Q: The target is LSm6, the U6 snRNA-associated Sm-like protein from *Allomyces macrogynus*, and the binder is a nanobody. No binding measurement stands behind anything said here: structures and outcomes alike are computed.

Target sequence: MSSTSAISAPAAPATAPRKSPAEFVTTTIGSHVVVKLHSGIEYHGRLTCLDGYMNIVLEDTHEVADGRVTNKYGDAFVRGNNVLYIAKSSP
Starting nanobody: QVQLVESGGGSVQAGGSLRLSCVASGDISSIYPMGWFRQAPGKEREGVAALITRDGRTYYADSVKGRFTVSLDNAKNTVYLQMNSLKPEDTALYYCAASSKGPLGILGPPGYSYWGQGTQVTVSA

Computed backbone of the complex, before any changes:
């Protein structure tokens, strides 16, 4: 059940009142997120930067592949062209 | 297709300053993280400072925060590392590095594709 708001391009349907993509970004900076890549790899960390090309910087980041933590990073950079979606998560 | 050439290393007494330069050439339009790494004898290469070339955000290792500043001159395709209040533990071979790929740890060596030859910094007590 994915009840958390997420950003993906193109946008999901917004029949209920929902934040715009820009409002999602501004309210999500500082939160823990999952960044899912088209490859299936995930990055979990605190969102510190998100630009209009979906380039992402995370803090205290770990990588998950095939359900397993495969790397840990401090500050991590993720290129936007690889990003499937970003969703808020719990630490 | 990216070449990086460092310069500006040298010997200085503790408390002194040095400015390193890294000139990038080739196809640099897609380079986003660029940064400085260092390796002291017997130690692993570690990230020192980096910037995201698209927006100018900077990142620093805790050991250098407040003393080192990384910056970019787009007109010269040159990344600088201003090193102030140098300490003997800053002694190392300093490398410039760049990545055109992701994802990567911004201060983590494994994600960087292009490396310079290194410039030596020696800080005496």
């Amino acid at each position: 059940m994915s009840s958390t708001s997420a950003i993906s391009a193109p946008a999901a349907p917004a029949t209920a009142p929902r934040k715009s993509p820009a409002e999602f970004v501004t309210t999500t900076i500082g939160s823990h997120v999952v960044v899912k890549l088209h490859s299936g790899i995930e990055y979990h960390g605190r969102l510190t930067c998100l630009d209009g090309y979906m380039n992402i910087v995370l803090e205290d980041t770990h990588e998950v592949a095939d359900g397993r933590v495969t790397n840990k990073y401090g500050d991590a950079f993720v290129r936007g062209n690889n990003v499937l979606y970003i969703a808020k998560s719990s630490p | 297709q990216v070449q990086l050439v460092e310069s500006g290393g040298g010997s200085v007494q503790a408390g002194g300053s040095l400015r390193l330069s890294c000139v990038a050439s080739g196809d640099i339009s897609s380079i986003y993280p660029m940064g400085w790494f260092r390796q002291a004898p017997g130690k692993e290469r570690e990230g020192v400072a980096a910037l995201i070339t698209r927006d100018g955000r900077t990142y620093y290792a805790d050991s250098v925060k407040g003393r080192f500043t990384v910056s970019l001159d787009n007109a010269k395709n040159t990344v600088y590392l201003q090193m102030n209040s140098l300490k003997p533990e800053d002694t190392a071979l300093y490398y410039c590095a760049a990545s055109s790929k992701g994802p990567l740890g911004i201060l983590g060596p494994p994600g960087y594709s292009y490396w310079g030859q290194g410039t030596q910094v020696t800080v005496s007590a």

The starting design is the first incumbent. The first mutant puts tyrosine in place of Leu107, in the nanobody's CDR3. Leu107 has no lasting contact with the target. What does the mutation do?

A: The mutant comes out far behind the incumbent in the prediction, and the model no longer settles on a way for the nanobody to sit. Since Leu107 touches nothing steadily, the contacts don't explain the loss. The incumbent stays.

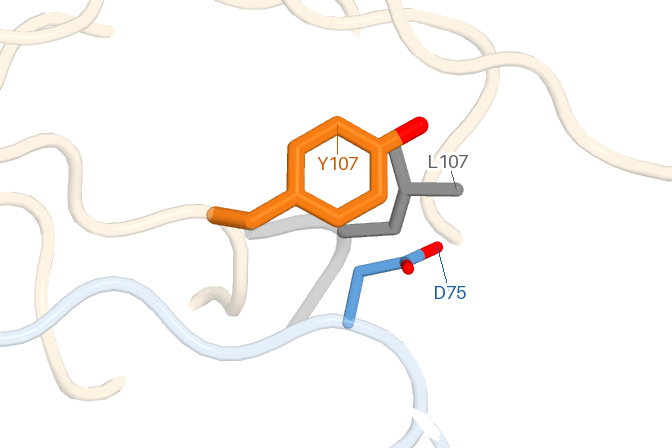
Tyrosine in place of Leu107, laid onto the incumbent's pose, with the old side chain in gray, the new one in orange and the target's Asp75 in blue. These views use one predicted model apiece and draw its polar contacts as dashes; some don't hold up in repeat predictions, and the text doesn't count them.

Q: The next mutant carries four mutations: arginine in place of Pro33 in CDR1 and, in CDR3, glycine in place of Ser100, serine in place of Gly102 and leucine in place of Ile106. What do the old residues touch, and how does the set fare?

A: Pro33 rests against the target's Phe77. Ser100 and Gly102 only graze the target, near Arg79. Ile106 does the most, lying against Val57, Asp75, Ala76 and Phe77 while its backbone hydrogen-bonds with that of Asp75. By the score, the mutant is far inferior to the incumbent, with no dependable placement on the target. One possible reason is that a large, charged arginine suits the greasy spot at Phe77 poorly, but the four mutations can't be told apart here. None is kept.

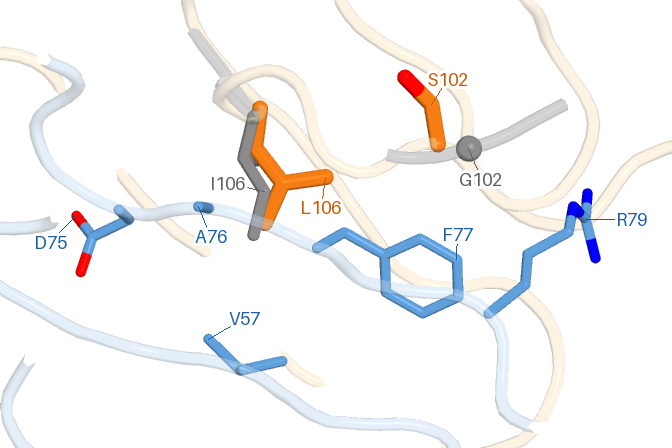
Leucine in place of Ile106 and serine in place of Gly102, laid onto the incumbent's pose, near the target's Val57, Asp75, Ala76, Phe77 and Arg79.

Q: In CDR2, Tyr59 lies against the target's Val57 and Asp75. What if tryptophan goes in place of Tyr59?

A: This is a far poorer predicted binder than the incumbent, and its position on the target is left unresolved. Both side chains are aromatic, so the likelier problem is size: tryptophan is bulkier and may not fit where tyrosine does. Tyr59 remains.

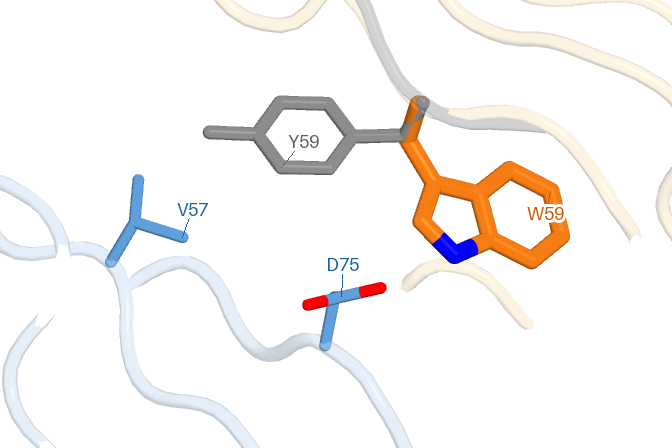
Tryptophan in place of Tyr59, laid onto the incumbent's pose, with the target's Val57 and Asp75.

Q: Next comes isoleucine in place of Leu104, in CDR3. Leu104 lies against the target's Phe77 and pairs with it, backbone to backbone. Does the branched side chain change much?

A: Hardly anything: the mutant and the incumbent are level in the prediction. Ile104 keeps the backbone pairing but loses the side-chain contact with Phe77, and Ser99 loses its backbone hydrogen bond to the target's Arg79. The near-tie may reflect how alike the two side chains are in size and greasiness. The incumbent keeps Leu104.

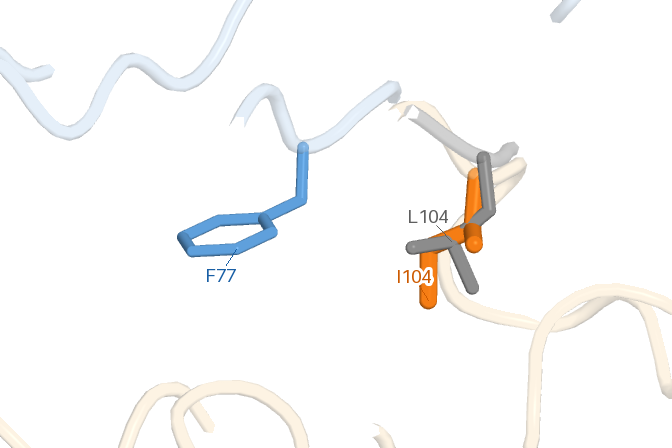
Isoleucine in place of Leu104, beside the target's Phe77.

Q: Gly105, also in CDR3, has no side chain and just brushes the target's Tyr73, Asp75 and Ala76. What does lysine in place of Gly105 do?

A: Lys105 reaches a new partner, yet the score puts the mutant about even with the incumbent. The lysine lies along Tyr73, and Ile52 turns from Phe77 to Val57. Against that, Ser30 loses its backbone hydrogen bond to Arg79, and Arg57 loses its contact with Cys49. These gains and losses may roughly cancel. Gly105 stays for now.

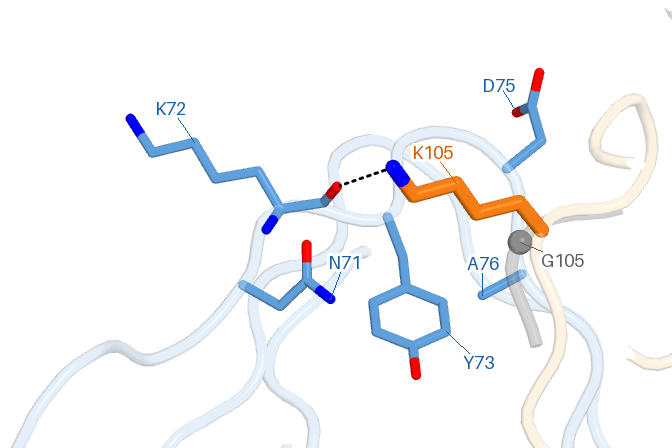
Lysine in place of Gly105, with the target's Asn71, Lys72, Tyr73, Asp75 and Ala76.

Q: Back to Leu107, which has no steady contact with the target. How does proline in place of Leu107 do?

A: It falls far behind the incumbent in the prediction, and again no reliable arrangement of the two proteins emerges. Direct contacts can't account for it. Proline and tyrosine have little in common, so the position may matter for the loop's own shape. Leu107 is retained.

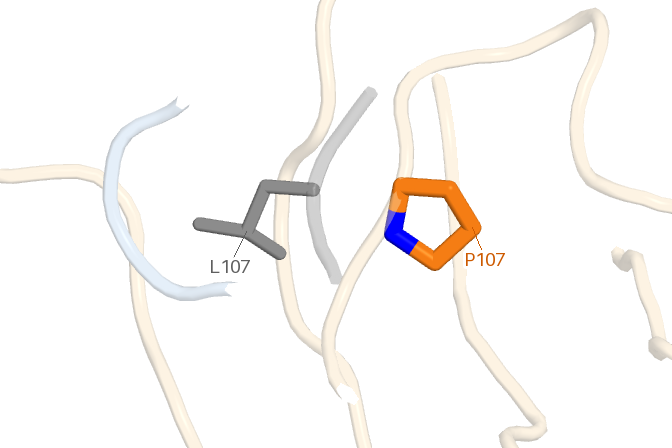
Proline in place of Leu107, laid onto the incumbent's pose, with no target residue close enough to be drawn.

Q: Another four-part mutant has isoleucine in place of Tyr32 in CDR1, glutamine in place of Asp55 in CDR2, and threonine in place of Ser99 and valine in place of Pro103 in CDR3. What are the old contacts, and what is the result?

A: Tyr32 lies against the target's Phe77 and Arg79, Asp55 skims Cys49, Ser99 hydrogen-bonds to Arg79 through its backbone, and Pro103 touches Leu37, Tyr43 and Val78. The mutant is superior by the score and becomes the incumbent with all four mutations.

Ile32 keeps Phe77 and adds a backbone hydrogen bond to Arg79. Gln55 now lies against Cys49 and Asp51 and hydrogen-bonds to Asp51. Thr99 has only a slight contact with Arg79, Val103 gives up Leu37, and Gly102 gains a backbone pairing with Arg79. Replacing Asp55 also removes a negative charge near the target's Asp51, which plausibly helps, but the gain belongs to the set.

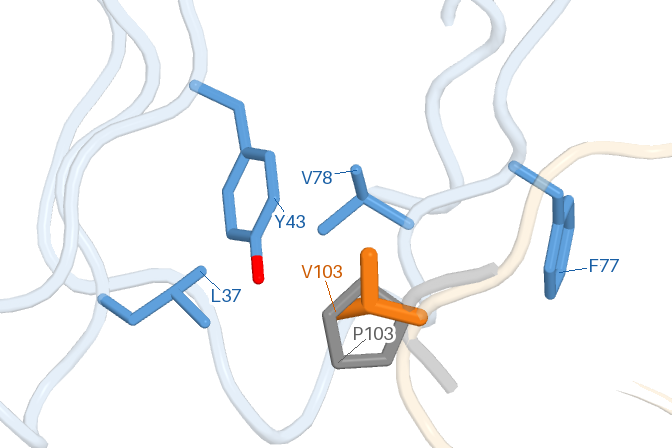
Valine in place of Pro103, with the target's Leu37, Tyr43, Phe77 and Val78.

Q: On that new incumbent, four mutations come together: tyrosine in place of Arg54 and arginine in place of Gln55 in CDR2, tryptophan in place of Ser100 and valine in place of Gly102 in CDR3. What is at stake?

A: Arg54 has only a faint contact with the target's Tyr53, while Gln55 has its contacts with Cys49 and Asp51. Ser100 and Gly102 both hydrogen-bond with Arg79 through their backbones. The mutant is a far poorer predicted binder than the incumbent, and the model can't place it with any assurance. Bulk at positions 100 and 102 may disturb the loop that holds Arg79, though nothing here separates the four. All are dropped.

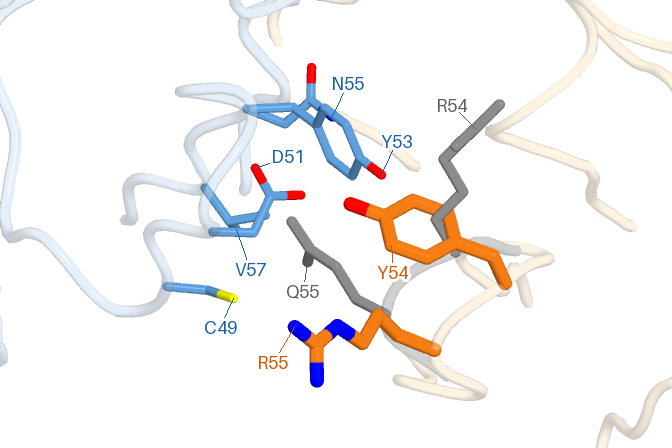
Arginine in place of Gln55 and tyrosine in place of Arg54, laid onto the incumbent's pose, with the target's Cys49, Asp51, Tyr53, Asn55 and Val57.

Q: What about proline in place of Ile106 alone? Ile106 still covers the target's Val57, Asp75, Ala76 and Phe77 and pairs with Asp75 through its backbone.

A: Far inferior by the score, with the binding arrangement lost to uncertainty. Proline constrains the backbone, which probably sits badly with a position that relies on backbone pairing. Ile106 stays in the incumbent.

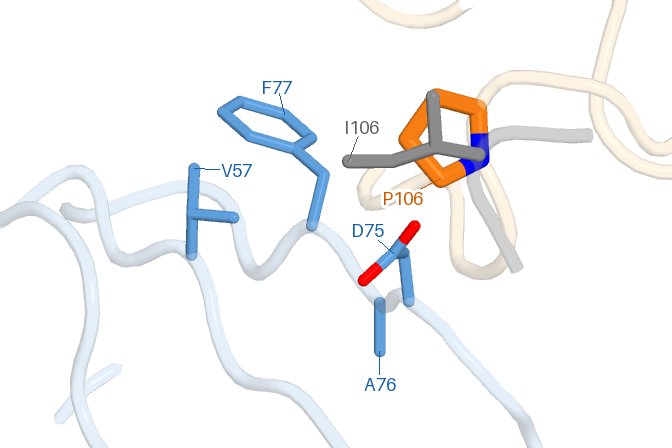
Proline in place of Ile106, near the target's Val57, Asp75, Ala76 and Phe77.

Q: Pro33 in CDR1 rests against the target's Phe77. Would leucine in place of Pro33, another greasy residue, serve there?

A: Not in the prediction, where the mutant comes out far behind the incumbent and has no trustworthy placement. Leucine is greasy too, so lost greasiness is a weak explanation; the loss of proline's rigidity is a likelier one. Pro33 is kept.

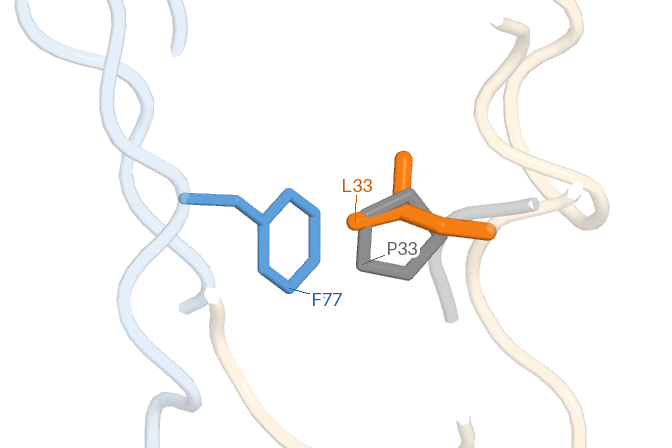
Leucine in place of Pro33, with the target's Phe77.

Q: Isoleucine in place of Leu104 is tried again, now on the newer incumbent. Leu104 has the same role as before, touching the target's Phe77 and pairing with its backbone. Is the result the same?

A: This time the mutant comes out ahead in the prediction, and Ile104 joins the incumbent. It keeps both the side-chain contact and the backbone pairing with Phe77. The listed contacts are therefore unchanged and don't explain the gain. The same mutation can evidently score differently once its surroundings have changed.

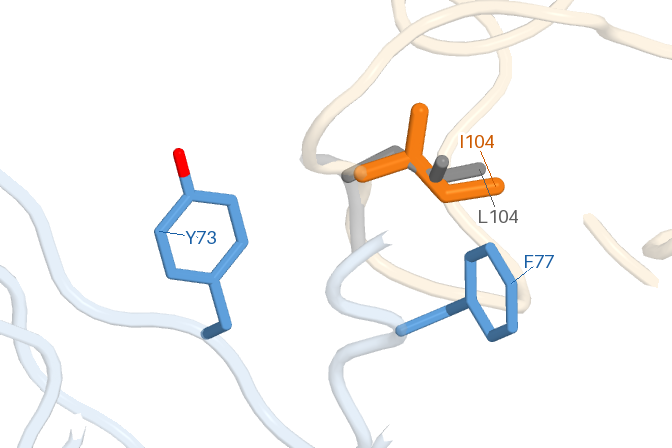
Isoleucine in place of Leu104 in the newer incumbent, with the target's Tyr73 and Phe77.

Q: Tyr59 in CDR2 lies against the target's Val57 and Asp75. How does the much smaller threonine in place of Tyr59 compare?

A: It matches the incumbent, neither better nor worse by the score. Thr59 swaps the tyrosine's contacts for a hydrogen bond to Asp75. Elsewhere, Ile32 gains a backbone hydrogen bond to Arg79 but leaves Phe77, and Gln55 loses its contacts with Cys49 and Asp51. The new polar contact may offset the lost surface. Tyr59 stays.

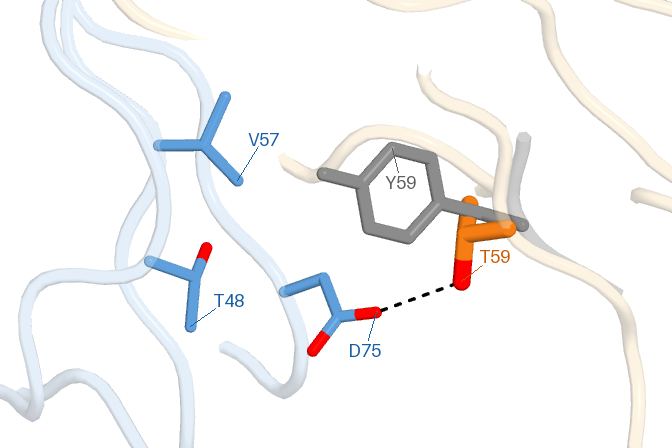
Threonine in place of Tyr59, with the target's Thr48, Val57 and Asp75.

Q: Ile106 again, with its broad contact from the target's Val57 to Phe77 and its backbone pairing with Asp75. Can phenylalanine in place of Ile106 use that greasy surface?

A: The prediction says no: this is a far poorer predicted binder than the incumbent, and how it would dock is unclear. Phenylalanine is greasy as well, so its larger ring is the likelier difficulty. Ile106 holds its place.

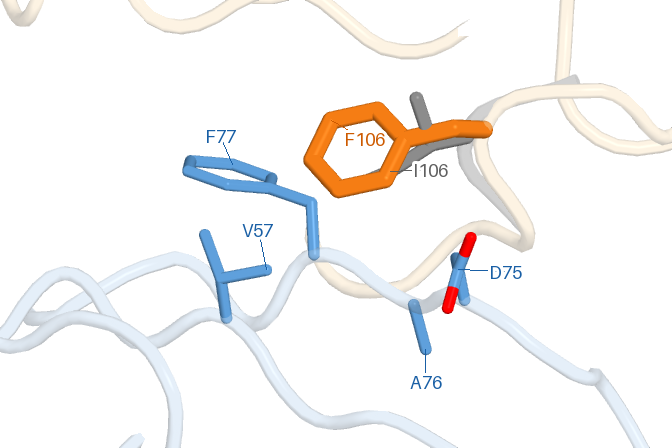
Phenylalanine in place of Ile106, near the target's Val57, Asp75, Ala76 and Phe77.

Q: And asparagine in place of Pro33, the CDR1 residue resting on the target's Phe77?

A: The mutant lands far behind the incumbent in the prediction. Asn33 has only a passing contact with Phe77. Ile32 now lies against Arg79, but Ser30, Thr99 and Lys101 all lose their backbone hydrogen bonds to that residue. As with leucine, losing proline's rigidity could be the cause, here with damage spreading to neighboring loops. Pro33 remains.

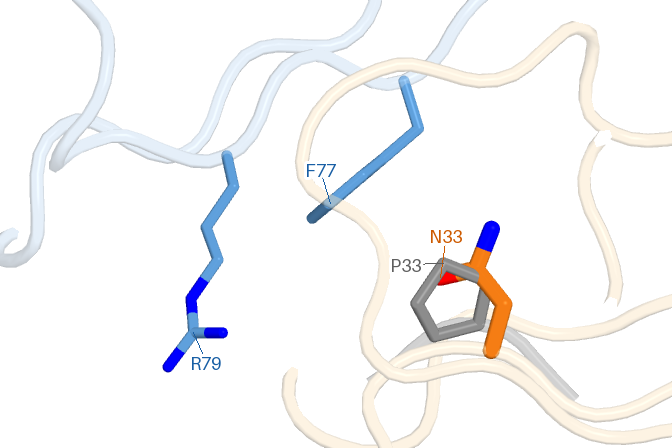
Asparagine in place of Pro33, with the target's Phe77 and Arg79.

Q: Ile104 in CDR3 touches the target's Phe77 and pairs with its backbone. What does glutamine in place of Ile104 do?

A: It is inferior by the score, plainly though not drastically. The backbone pairing survives, but the side chain no longer rests against Phe77. A polar side chain is probably less at home beside that aromatic ring. The incumbent keeps Ile104.

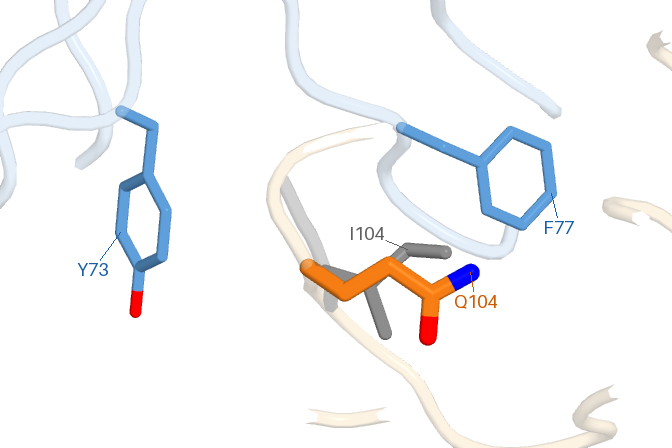
Glutamine in place of Ile104, with the target's Tyr73 and Phe77.

Q: How about a charged residue, aspartate in place of Ile106? The isoleucine is in contact with the target's Val57, Asp75, Ala76 and Phe77, and its backbone pairs with Asp75.

A: The mutant is far behind in the prediction, and its seating on the target can't be pinned down. Aspartate brings a negative charge close to the target's own Asp75, and the two would be expected to repel. Ile106 is kept once more.

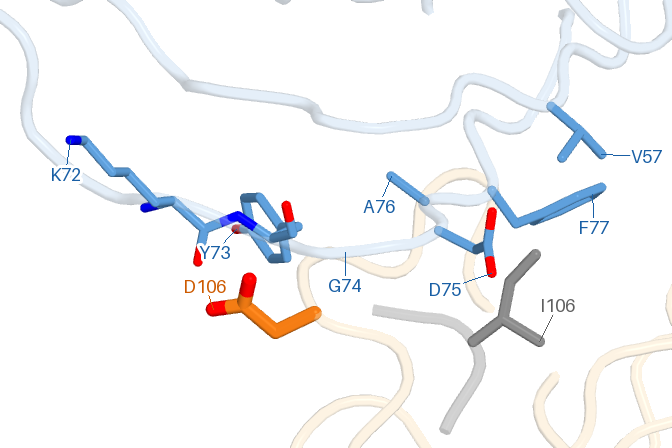
Aspartate in place of Ile106, laid onto the incumbent's pose, with the target's Val57, Lys72, Tyr73, Gly74, Asp75, Ala76 and Phe77.

Q: Ile52 in CDR2 lies against the target's Phe77. Does tyrosine in place of Ile52 gain from its greater reach?

A: It gains contacts but no advantage: the two designs tie in the prediction. Tyr52 touches Cys49, Val57 and Phe77, Tyr59 gains a hydrogen bond to Asp75, and Val103 reaches Tyr73. In exchange, Gln55 loses Cys49 and Asp51, and Tyr59 loses Val57. The larger side chain may simply trade some contacts for others. Ile52 stays.

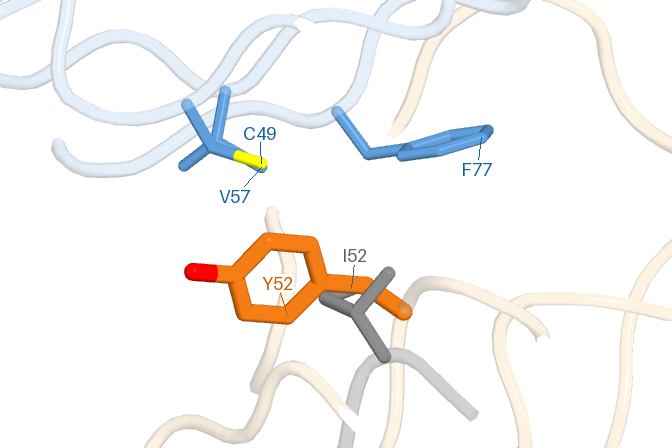
Tyrosine in place of Ile52, with the target's Cys49, Val57 and Phe77.

Q: Four CDR3 mutations come next: glutamine in place of Lys101, phenylalanine in place of Gly102, leucine in place of Ile104 and phenylalanine in place of Gly105. What do the old residues do?

A: Lys101 and Gly102 hydrogen-bond with the target's Arg79 through their backbones, Ile104 touches and pairs with Phe77, and Gly105 brushes Tyr73, Asp75 and Ala76. The mutant is far inferior to the incumbent by the score and has no well-defined fit. Leu104 alone would restore an earlier incumbent, so it is unlikely to explain so large a drop. Two bulky rings in place of glycines are likelier suspects, though they aren't tested separately. None is adopted.

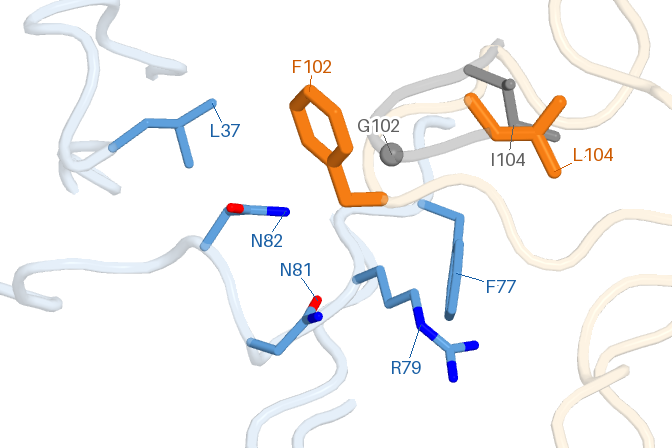
Phenylalanine in place of Gly102 and leucine in place of Ile104, with the target's Leu37, Phe77, Arg79, Asn81 and Asn82.

Q: Lysine in place of Gly105 returns, now on the current incumbent. Gly105 still only brushes the target's Tyr73, Asp75 and Ala76. Does the new setting matter?

A: It appears to, as the mutant is a better predicted binder than the incumbent and replaces it. Lys105 lies against Tyr73, as before, and its side chain now also hydrogen-bonds to the backbone of Lys72. Val103 gains Tyr73, while Ile106 gives up Val57. The added hydrogen bond, absent when the same mutation only broke even, may make the difference.

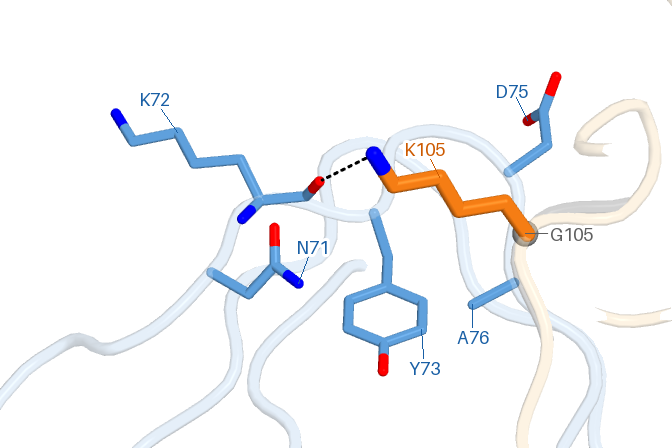
Lysine in place of Gly105 in the later incumbent, with the target's Asn71, Lys72, Tyr73, Asp75 and Ala76.

Q: Which design finishes best, and what does it teach about this target?

A: The last mutant is the overall best, and is far superior to the starting design by the score. It carries Ile32, Gln55, Thr99, Val103, Ile104 and Lys105. Its modelled interface is only moderately certain.

Final nanobody: QVQLVESGGGSVQAGGSLRLSCVASGDISSIIPMGWFRQAPGKEREGVAALITRQGRTYYADSVKGRFTVSLDNAKNTVYLQMNSLKPEDTALYYCAATSKGVIKILGPPGYSYWGQGTQVTVSA

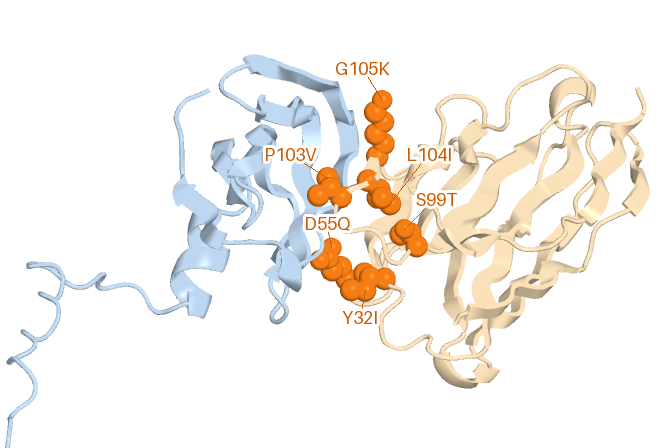
The whole final complex, with the target in pale blue, the nanobody in pale orange and the side chains that differ from the start as orange spheres.

The predictions favor a CDR3 that runs along the target's strand from Asp75 to Arg79. Ile106 is its most demanding position: it needs a greasy side chain of the right size and a backbone free to pair with Asp75. Proline, phenylalanine and aspartate each fail badly there; leucine fails only in company, so it remains open. At position 104, beside Phe77, isoleucine or leucine suits better than glutamine. At 105, lysine is level or better, depending on its surroundings.

The target's Arg79 is held largely by backbone hydrogen bonds from Ser30 and residues 99 to 102, so loop shape probably matters more there than side-chain reach. Bulky residues at 100 and 102 are best treated with caution, though they fail only in combinations. Leu107 deserves the same care: it touches nothing steadily, yet tyrosine and proline both fail badly.

In CDR1, Pro33 against Phe77 is worth keeping, since leucine and asparagine each do far worse. In CDR2, position 59 accepts tyrosine or threonine but not the larger tryptophan, and position 52 takes isoleucine or tyrosine equally well. Gln55 is a reasonable choice near the target's Cys49 and Asp51, where a polar, uncharged side chain can hydrogen-bond, but it arrived with three other mutations and its own share of the gain is unknown.